# A nanobody against a DUF2203 domain-containing protein

The target is a DUF2203 domain-containing protein from a Gammaproteobacteria bacterium, and the sequence used may be only one domain of it.

Target sequence: MNTRSEPLNHTVIHIGAESRYFTLAEAQALLPVLRKISRESQRLLAPVQDDLSHAIPGSREHAVLQQEYARLVQAWKQKMERLGVETRSLWNVDLHTGDGCLCWRFPEHSILYWHAADEDCSNRRPLQQVIEEHDPDWVGI

Starting binder, a 113-residue nanobody: QVQLVESGGGLVQPGRSLRLSCAASGYTRGFGYMAWYRQAPGKQRELVASITLLGRIKYADSVKGRFTISRDNGKNTVYLQMNSLKPEDTAVYYCNVNRGSYWGQGTQVTVSS

The two are predicted to dock like this:
């Protein structure tokens, strides 16, 4: 019997978990994984994006490239979703806190933003300001 | 779409009690903060009580000891038990979810002889 296989205090991230609320510490612990996956996806997307910029719109080549681009974006989104985070657009990741979302945008090196539950990353606010205003549950635990 | 359904308001005599309920439903990124605000005629909307998912509670000074906020996380419902009501408690009471993101339509509470 191995009790060490049990999750430790929200700092351990389980692949395939359903709806998750993150503390700030849990989100920061996940960040190296988010960055690694996103770097690899960007490496795959970059040549497709370049080829698309040179392909004639409406051509067969352009259509094939668009489909490959969409496949790679979807693959990235699926990997993010398996980690329990939400994505609504490429490179933008929401980590739910219960009262809103911590917001990370690849290739940022830290989680420094939050947005309200009815907003998205385009309306994100500096995290320190939010902490001061809300004194939230998900910080310091 | 988030829906907030408030109930329990009404007209009561001073010293009596009312219990407000607000059931939250629909997709959202959680119901981690639930609160009651109130607005009397000619006044600014003010916080009455709030409760977080982990159970941390705040009250306005004017209602401490008389009002009790609670939540049922299985039903995504927040309650406000209002005892020893005073005429000064007369206001429209609003349910708030997630720090201003979602508001109910309000329920009138009137305390008068």
């Amino acid at each position: 019997m191995n009790t060490r296989s049990e999750p430790l205090n929200h700092t351990v991230i389980h692949i395939g978990a359903e709806s998750r609320y993150f503390t700030l510490a849990e989100a920061q612990a996940l960040l190296p994984v988010l960055r690694k996956i996103s770097r690899e996806s960007q490496r795959l997307l970059a040549p497709v994006q370049d080829d698309l910029s040179h392909a004639i719109p409406g051509s067969r080549e352009h259509a094939v490239l668009q489909q490959e681009y969409a496949r790679l974006v979807q693959a990235w989104k699926q990997k993010m979703e398996r980690l329990g985070v939400e994505t609504r657009s490429l490179w933008n990741v929401d980590l739910h806190t219960g009262d809103g979302c911590l917001c990370w945008r690849f290739p940022e090196h830290s989680i420094l933003y939050w947005h309200a539950a009815d907003e998205d990353c385009s309306n994100r606010r500096p995290l320190q300001q939010v902490i001061e205003e809300h004194d939230p549950d998900w910080v310091g635990i | 779409q988030v829906q907030l359904v408030e109930s329990g308001g009404g007209l009561v005599q001073p010293g009596r009690s009312l219990r407000l309920s607000c059931a939250a439903s629909g997709y959202t990124r959680g119901f981690g903060y639930m609160a009651w605000y109130r607005q009397a005629p000619g006044k600014q909307r003010e916080l009455v009580a709030s409760i977080t998912l982990l159970g941390r509670i705040k009250y306005a000074d004017s209602v401490k000891g008389r009002f009790t906020i609670s939540r049922d996380n299985g039903k995504n419902t927040v309650y406000l038990q209002m005892n020893s009501l005073k005429p000064e408690d007369t206001a429209v009471y609003y349910c708030n979810v997630n720090r201003g993101s979602y508001w109910g339509q309000g329920t009138q509470v009137t305390v008068s002889s």

The site consists largely of loops, edged by strands and helices, and is rich in acidic residues. It includes the target's Glu86, Asp94 to Cys101, Ala117 to Glu119, and His134 to Ile141. Numbering runs sequentially along each chain and follows no antibody scheme. All structures and binding effects described here come from computation, not experiment. Each variant is compared with the baseline, the best design up to that point.

## Contacts across the three CDRs

The first variant changes glycine 32 to asparagine in CDR1, where the glycine forms a backbone-to-backbone hydrogen bond with the target's Gly98. Computed binding goes down sharply, and no reliable pose emerges. Such a close approach of two backbones probably leaves little room for a side chain.

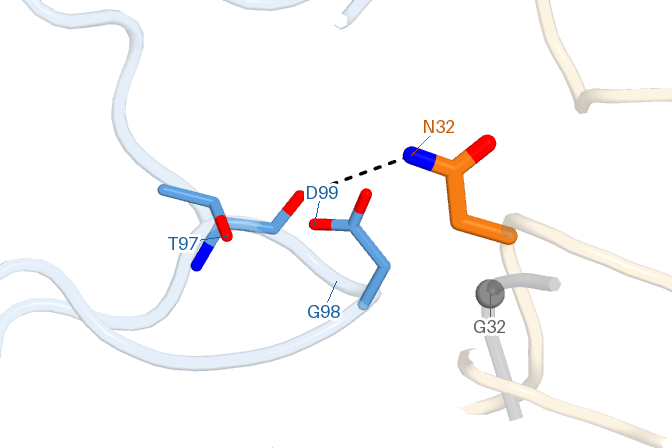
Glycine 32 to asparagine beside the target's Thr97, Gly98 and Asp99, with the old side chain gray, the new one orange and target residues blue. Throughout, dashed lines are the polar contacts of just the one model drawn; the text goes by what most predictions agree on, which may be fewer bonds.

Leucine 54 to glutamate in CDR2 comes paired with serine 101 to glycine in CDR3. The leucine rests on the target's Asp137 and bonds to it through its backbone, while the serine hydrogen-bonds to the target's Asp118. The pair is computed to be strongly unfavorable, and the binder cannot be placed with confidence. Repulsion between carboxylates and the lost serine bond are both plausible causes.

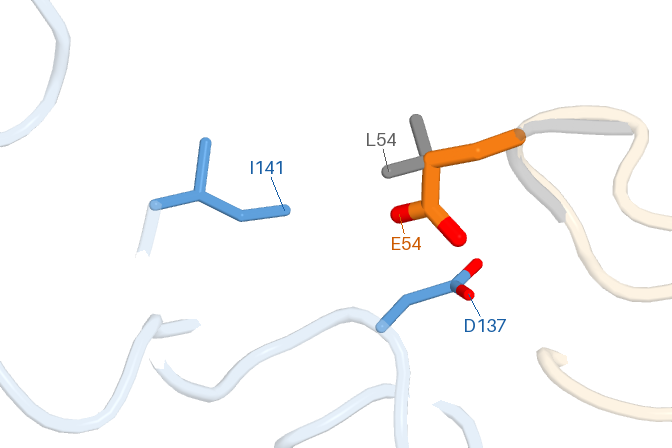
Leucine 54 to glutamate near the target's Asp137 and Ile141, with the variant laid onto the earlier pose.

Arginine 29 to serine alters a well-connected CDR1 residue. On the target, the arginine forms salt bridges with Glu86 and Asp94, lies against His96 and Cys101, and hydrogen-bonds to the backbone of Ala117 and Glu119, despite the nearby positive charge of Arg88. The variant is predicted to bind far more weakly, with no dependable pose. Serine presumably lacks both the reach and the charge for this network.

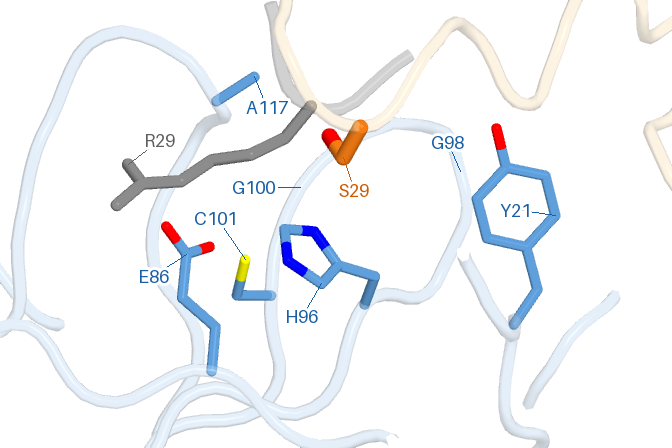
Arginine 29 to serine among target residues including Glu86, His96, Cys101 and Ala117.

In CDR3, arginine 99 to threonine replaces a side chain that forms a salt bridge with the target's Asp99 and leans on its His134. Computed binding falls steeply, leaving the pose uncertain. A short, branched side chain may be unable to span these two partners.

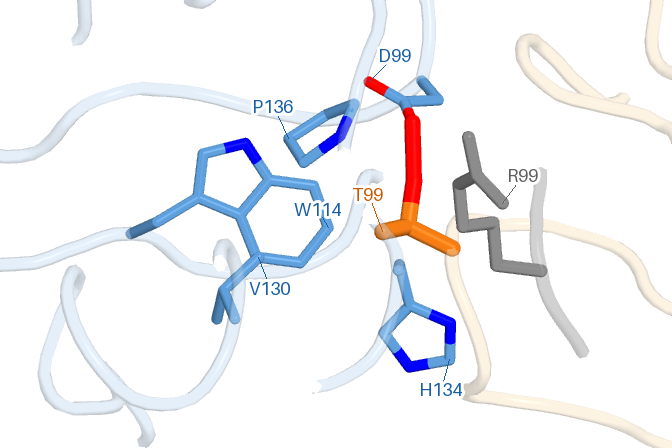
Arginine 99 to threonine near the target's Asp99, His134 and Pro136.

## CDR3 and CDR1 around the target's Gly98 and Ala117

Tyrosine 102 to serine removes a ring that lies against the target's Ala117 and Asp118. Computed binding is essentially unchanged, and the baseline stays. The serine makes no lasting contact, while neighboring residues gain some contacts and lose others, so the ring appears dispensable.

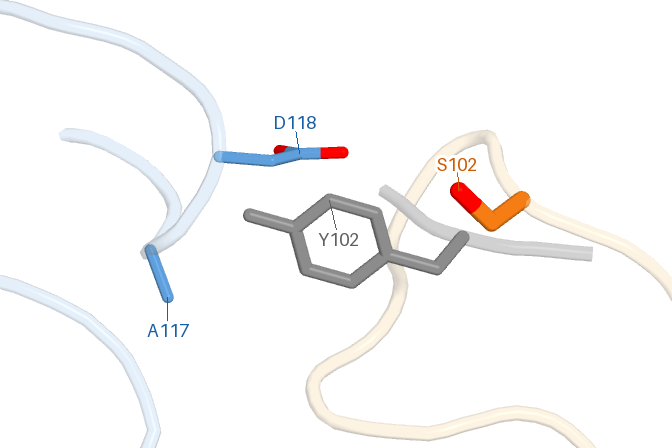
Tyrosine 102 to serine beside the target's Ala117 and Asp118.

Arginine 99 to histidine again replaces the partner of the target's Asp99 and His134. This mutation is computed to be favorable and enters the baseline. The histidine trades the salt bridge for a hydrogen bond to Asp99 and packs against both target residues. A compact polar ring may fill this space better than either flexible arginine or small threonine.

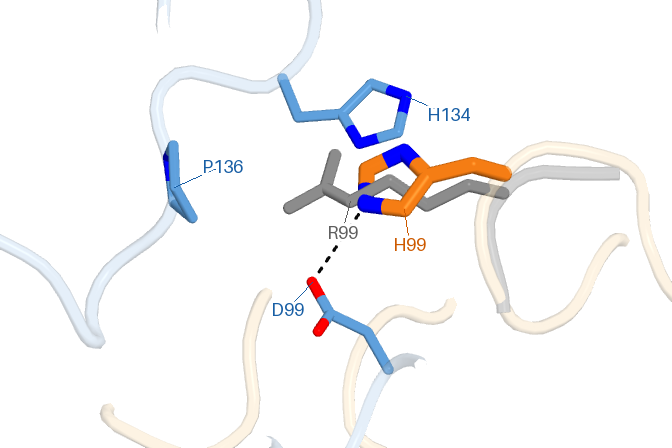
Arginine 99 to histidine with the target's Asp99, His134 and Pro136.

The next variant combines glycine 32 to phenylalanine with tyrosine 33 to phenylalanine. The glycine bonds to the backbone of the target's Gly98, and the tyrosine only grazes the target's Asp99. The variant is predicted to bind more weakly. The pose shifts, bringing Phe32 onto the target's Val48, Val64, Leu65 and Glu68, and Phe33 onto its Pro47. CDR2 loses contacts with the target's Tyr21 and Asp135. Bulk at position 32 may displace the binder, although the two mutations are not separated.

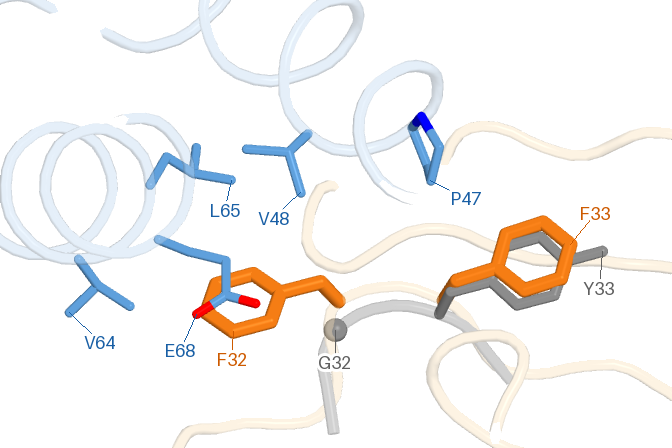
Glycine 32 and tyrosine 33 to phenylalanine near the target's Pro47, Val48, Val64, Leu65 and Glu68, with the old binder laid onto the new pose.

Asparagine 98 to leucine makes a CDR3 residue nonpolar where it sits against the target's Asp99 and Ala117. Computed binding goes down. Leucine keeps both contacts. The binder's Tyr27 and Arg29 gain contacts with the target's Ala117 and His96, respectively, while its Tyr102 leaves the target's Asp118. These exchanges do not clearly explain the result, but an amide may suit the neighboring carboxylate better.

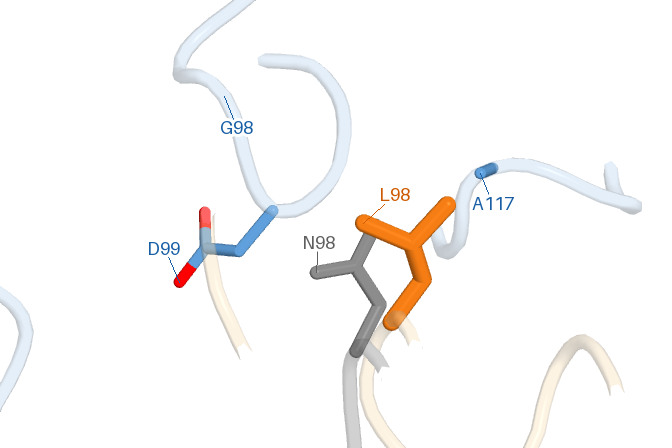
Asparagine 98 to leucine beside the target's Gly98, Asp99 and Ala117.

Asparagine 98 to tyrosine puts a large ring in the same spot against the target's Asp99 and Ala117. The mutation is computed to be highly unfavorable and yields no trustworthy pose. Together with the leucine result, this suggests a preference for a small polar side chain.

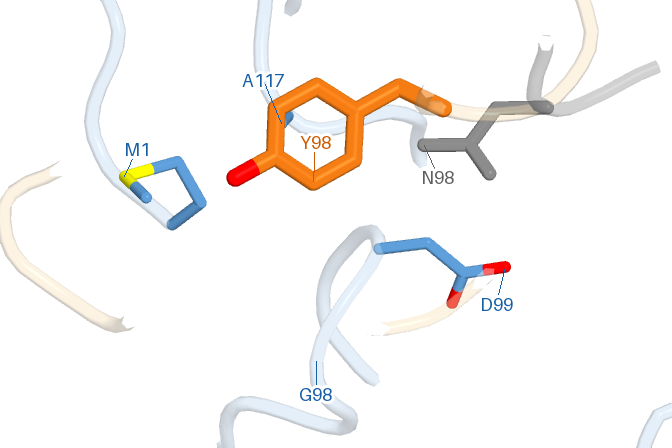
Asparagine 98 to tyrosine near the target's Gly98, Asp99 and Ala117.

Glycine 30 to histidine is tested together with glycine 32 to phenylalanine. Gly30 brushes the target's Tyr21 and Gly98, and Gly32 bonds to the backbone of that same Gly98. Computed binding drops by a wide margin, with no well-defined pose. Every variant that replaces Gly32 has lost ground, so this one cannot establish whether Gly30 also matters.

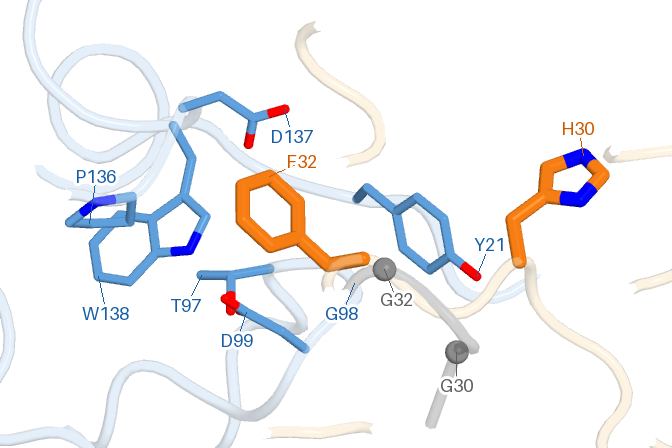
Glycine 30 to histidine and glycine 32 to phenylalanine near the target's Tyr21, Gly98 and Asp137, with the variant laid onto the earlier pose.

## The margins of CDR1 and CDR3

Threonine 28 to serine trims a methyl group from a residue that has only glancing contact with the target's Ala117. Computed binding goes up, and the mutation is carried forward. Ser28 has no persistent contact here, but the binder's Arg29 now packs against Ala117. Removing the branch may let that arginine settle more closely.

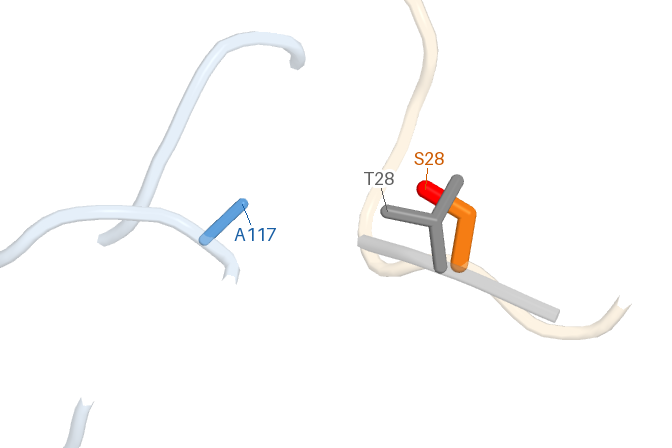
Threonine 28 to serine beside the target's Ala117.

Tyrosine 27 to isoleucine replaces a ring that skims the target's Glu86 and Arg88. The variant is predicted to bind more tightly and becomes the baseline. Ile27 makes no stable contact, although the binder's Tyr102 gains a hydrogen bond to the backbone of the target's Ala117. The benefit may be indirect, and the contacts leave its cause unclear.

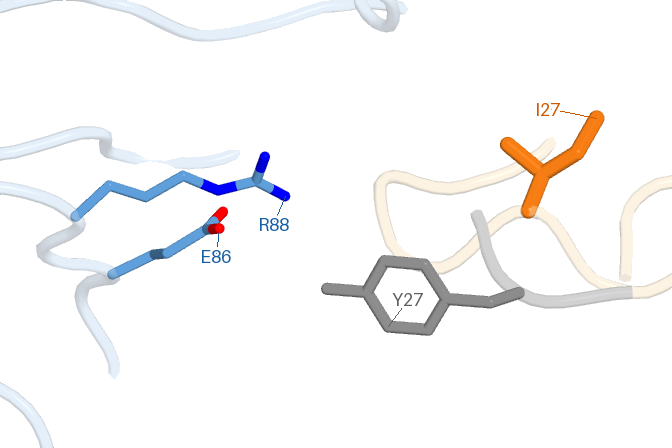
Tyrosine 27 to isoleucine near the target's Glu86 and Arg88.

Glycine 100 to asparagine adds a side chain at a CDR3 position with no regular target contact. The mutation is computed to be about neutral and is not kept. The asparagine also stays clear of the target, which probably explains the tolerance.

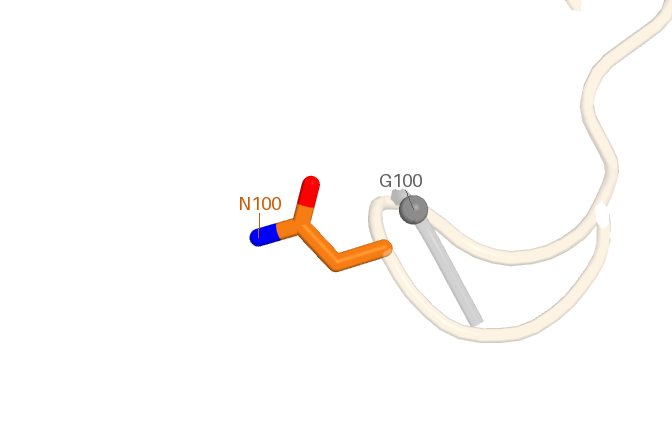
Glycine 100 to asparagine, with the old binder laid onto the new pose and no target residue close enough to draw.

## Contacts with the target's acidic residues

Histidine 99 to arginine restores the starting residue where the histidine hydrogen-bonds to the target's Asp99 and touches its His134. Computed binding goes down heavily, and the pose becomes unreliable. The direction agrees with the earlier comparison, but the size is unexplained, since arginine supports a pose in the starting design. The mutations since adopted at positions 27 and 28 may alter its tolerance.

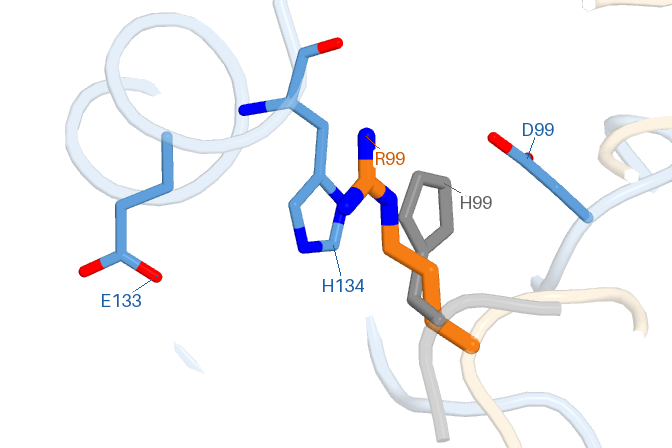
Histidine 99 to arginine near the target's Asp99, Glu133 and His134, with the variant laid onto the earlier pose.

Arginine 29 to glutamine puts a fairly long but neutral side chain in place of the one bridging the target's Glu86 and Asp94. The variant is predicted to bind much more weakly. Glutamine still touches the target's His96 and Ala117 and bonds to the Ala117 backbone. It loses both salt bridges and the contacts with the target's Cys101 and Glu119. As with serine, the missing charge and reach are the likely cause.

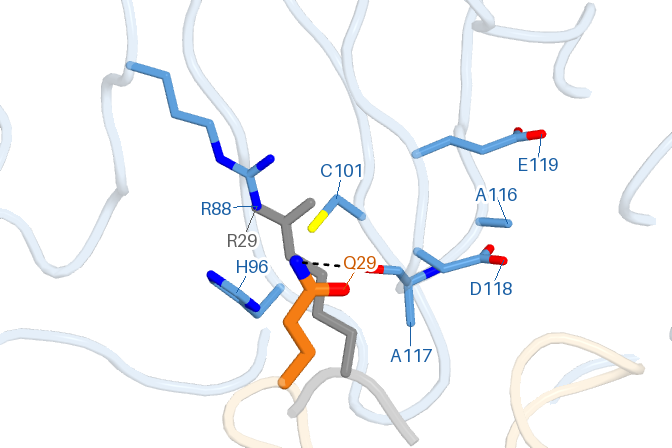
Arginine 29 to glutamine among target residues including Arg88, His96, Cys101, Ala117 and Glu119.

Threonine 52 to tryptophan enlarges a CDR2 residue that touches and hydrogen-bonds to the target's Asp137. The mutation is computed to be unfavorable. The ring spreads over the target's Asp99, His134, Pro136 and Asp137, but the hydrogen bond disappears and the pose shifts. CDR3 also loses contacts with the target's Ala117 and Asp118. The added surface apparently does not repay the disturbed fit.

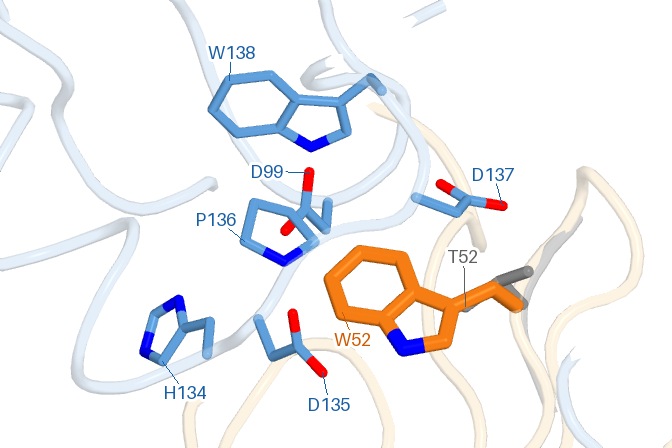
Threonine 52 to tryptophan near the target's Asp99, His134, Pro136 and Asp137, with the old binder laid onto the new pose.

Phenylalanine 31 to tyrosine accompanies leucine 54 to arginine. Phe31 forms a backbone hydrogen bond with the target's Gly98, while Leu54 rests on the target's Asp137 and bonds to it through its backbone. Computed binding goes up, and both mutations are kept. Both backbone bonds persist, and Arg54 adds a salt bridge to Asp137 and packing against the target's Ile141. The binder's Tyr102 loses its bond to the target's Ala117. Charge pairing is an attractive explanation, but neither mutation is tested alone.

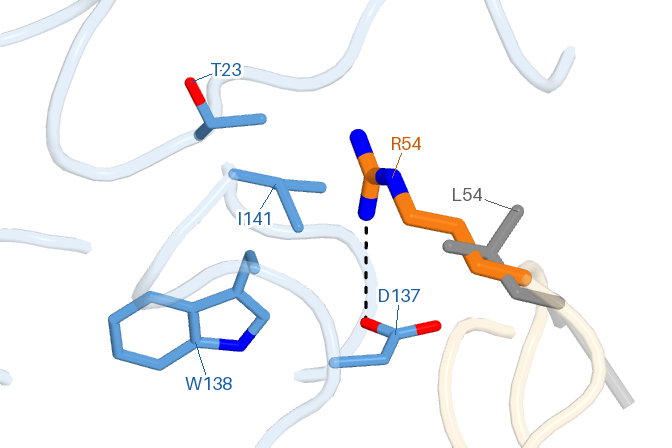
Leucine 54 to arginine beside the target's Thr23, Asp137, Trp138 and Ile141.

## The resulting design

The best design carries Ile27, Ser28, Tyr31, Arg54 and His99. It is predicted to bind far more tightly than the starting nanobody, and its modelled interface is confident.

Final sequence: QVQLVESGGGLVQPGRSLRLSCAASGISRGYGYMAWYRQAPGKQRELVASITLRGRIKYADSVKGRFTISRDNGKNTVYLQMNSLKPEDTAVYYCNVNHGSYWGQGTQVTVSS

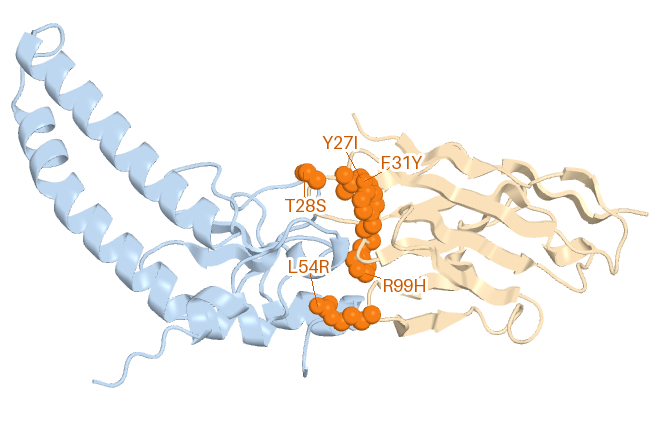
The final complex, with the target pale blue, the binder pale orange and side chains that differ from the start shown as orange spheres.

## What this target wants

The predictions favor a long, positive side chain at binder position 29, where arginine reaches the target's Glu86 and Asp94. They favor glycine at 32, which joins residue 31 in backbone bonding to the target's Gly98. In CDR3, the preferred residues are a small polar asparagine at 98 and histidine at 99, both against the target's Asp99.

In CDR2, the favored arrangement has Thr52 hydrogen-bonding to the target's Asp137 and Arg54 pairing with it, though Arg54 is supported only together with Tyr31. The binder's Arg56 and Lys58 form salt bridges with the target's Asp135 but remain untested. At the margins, the smaller Ile27 and Ser28 are preferred, while positions 100 and 102 tolerate the replacements tried.

The predictions argue against neutralizing Arg29, adding a side chain at 32, placing leucine or tyrosine at 98, placing threonine or arginine at 99, and putting tryptophan at 52. An acidic residue at 54 is also suspect, although that evidence comes from a double mutation.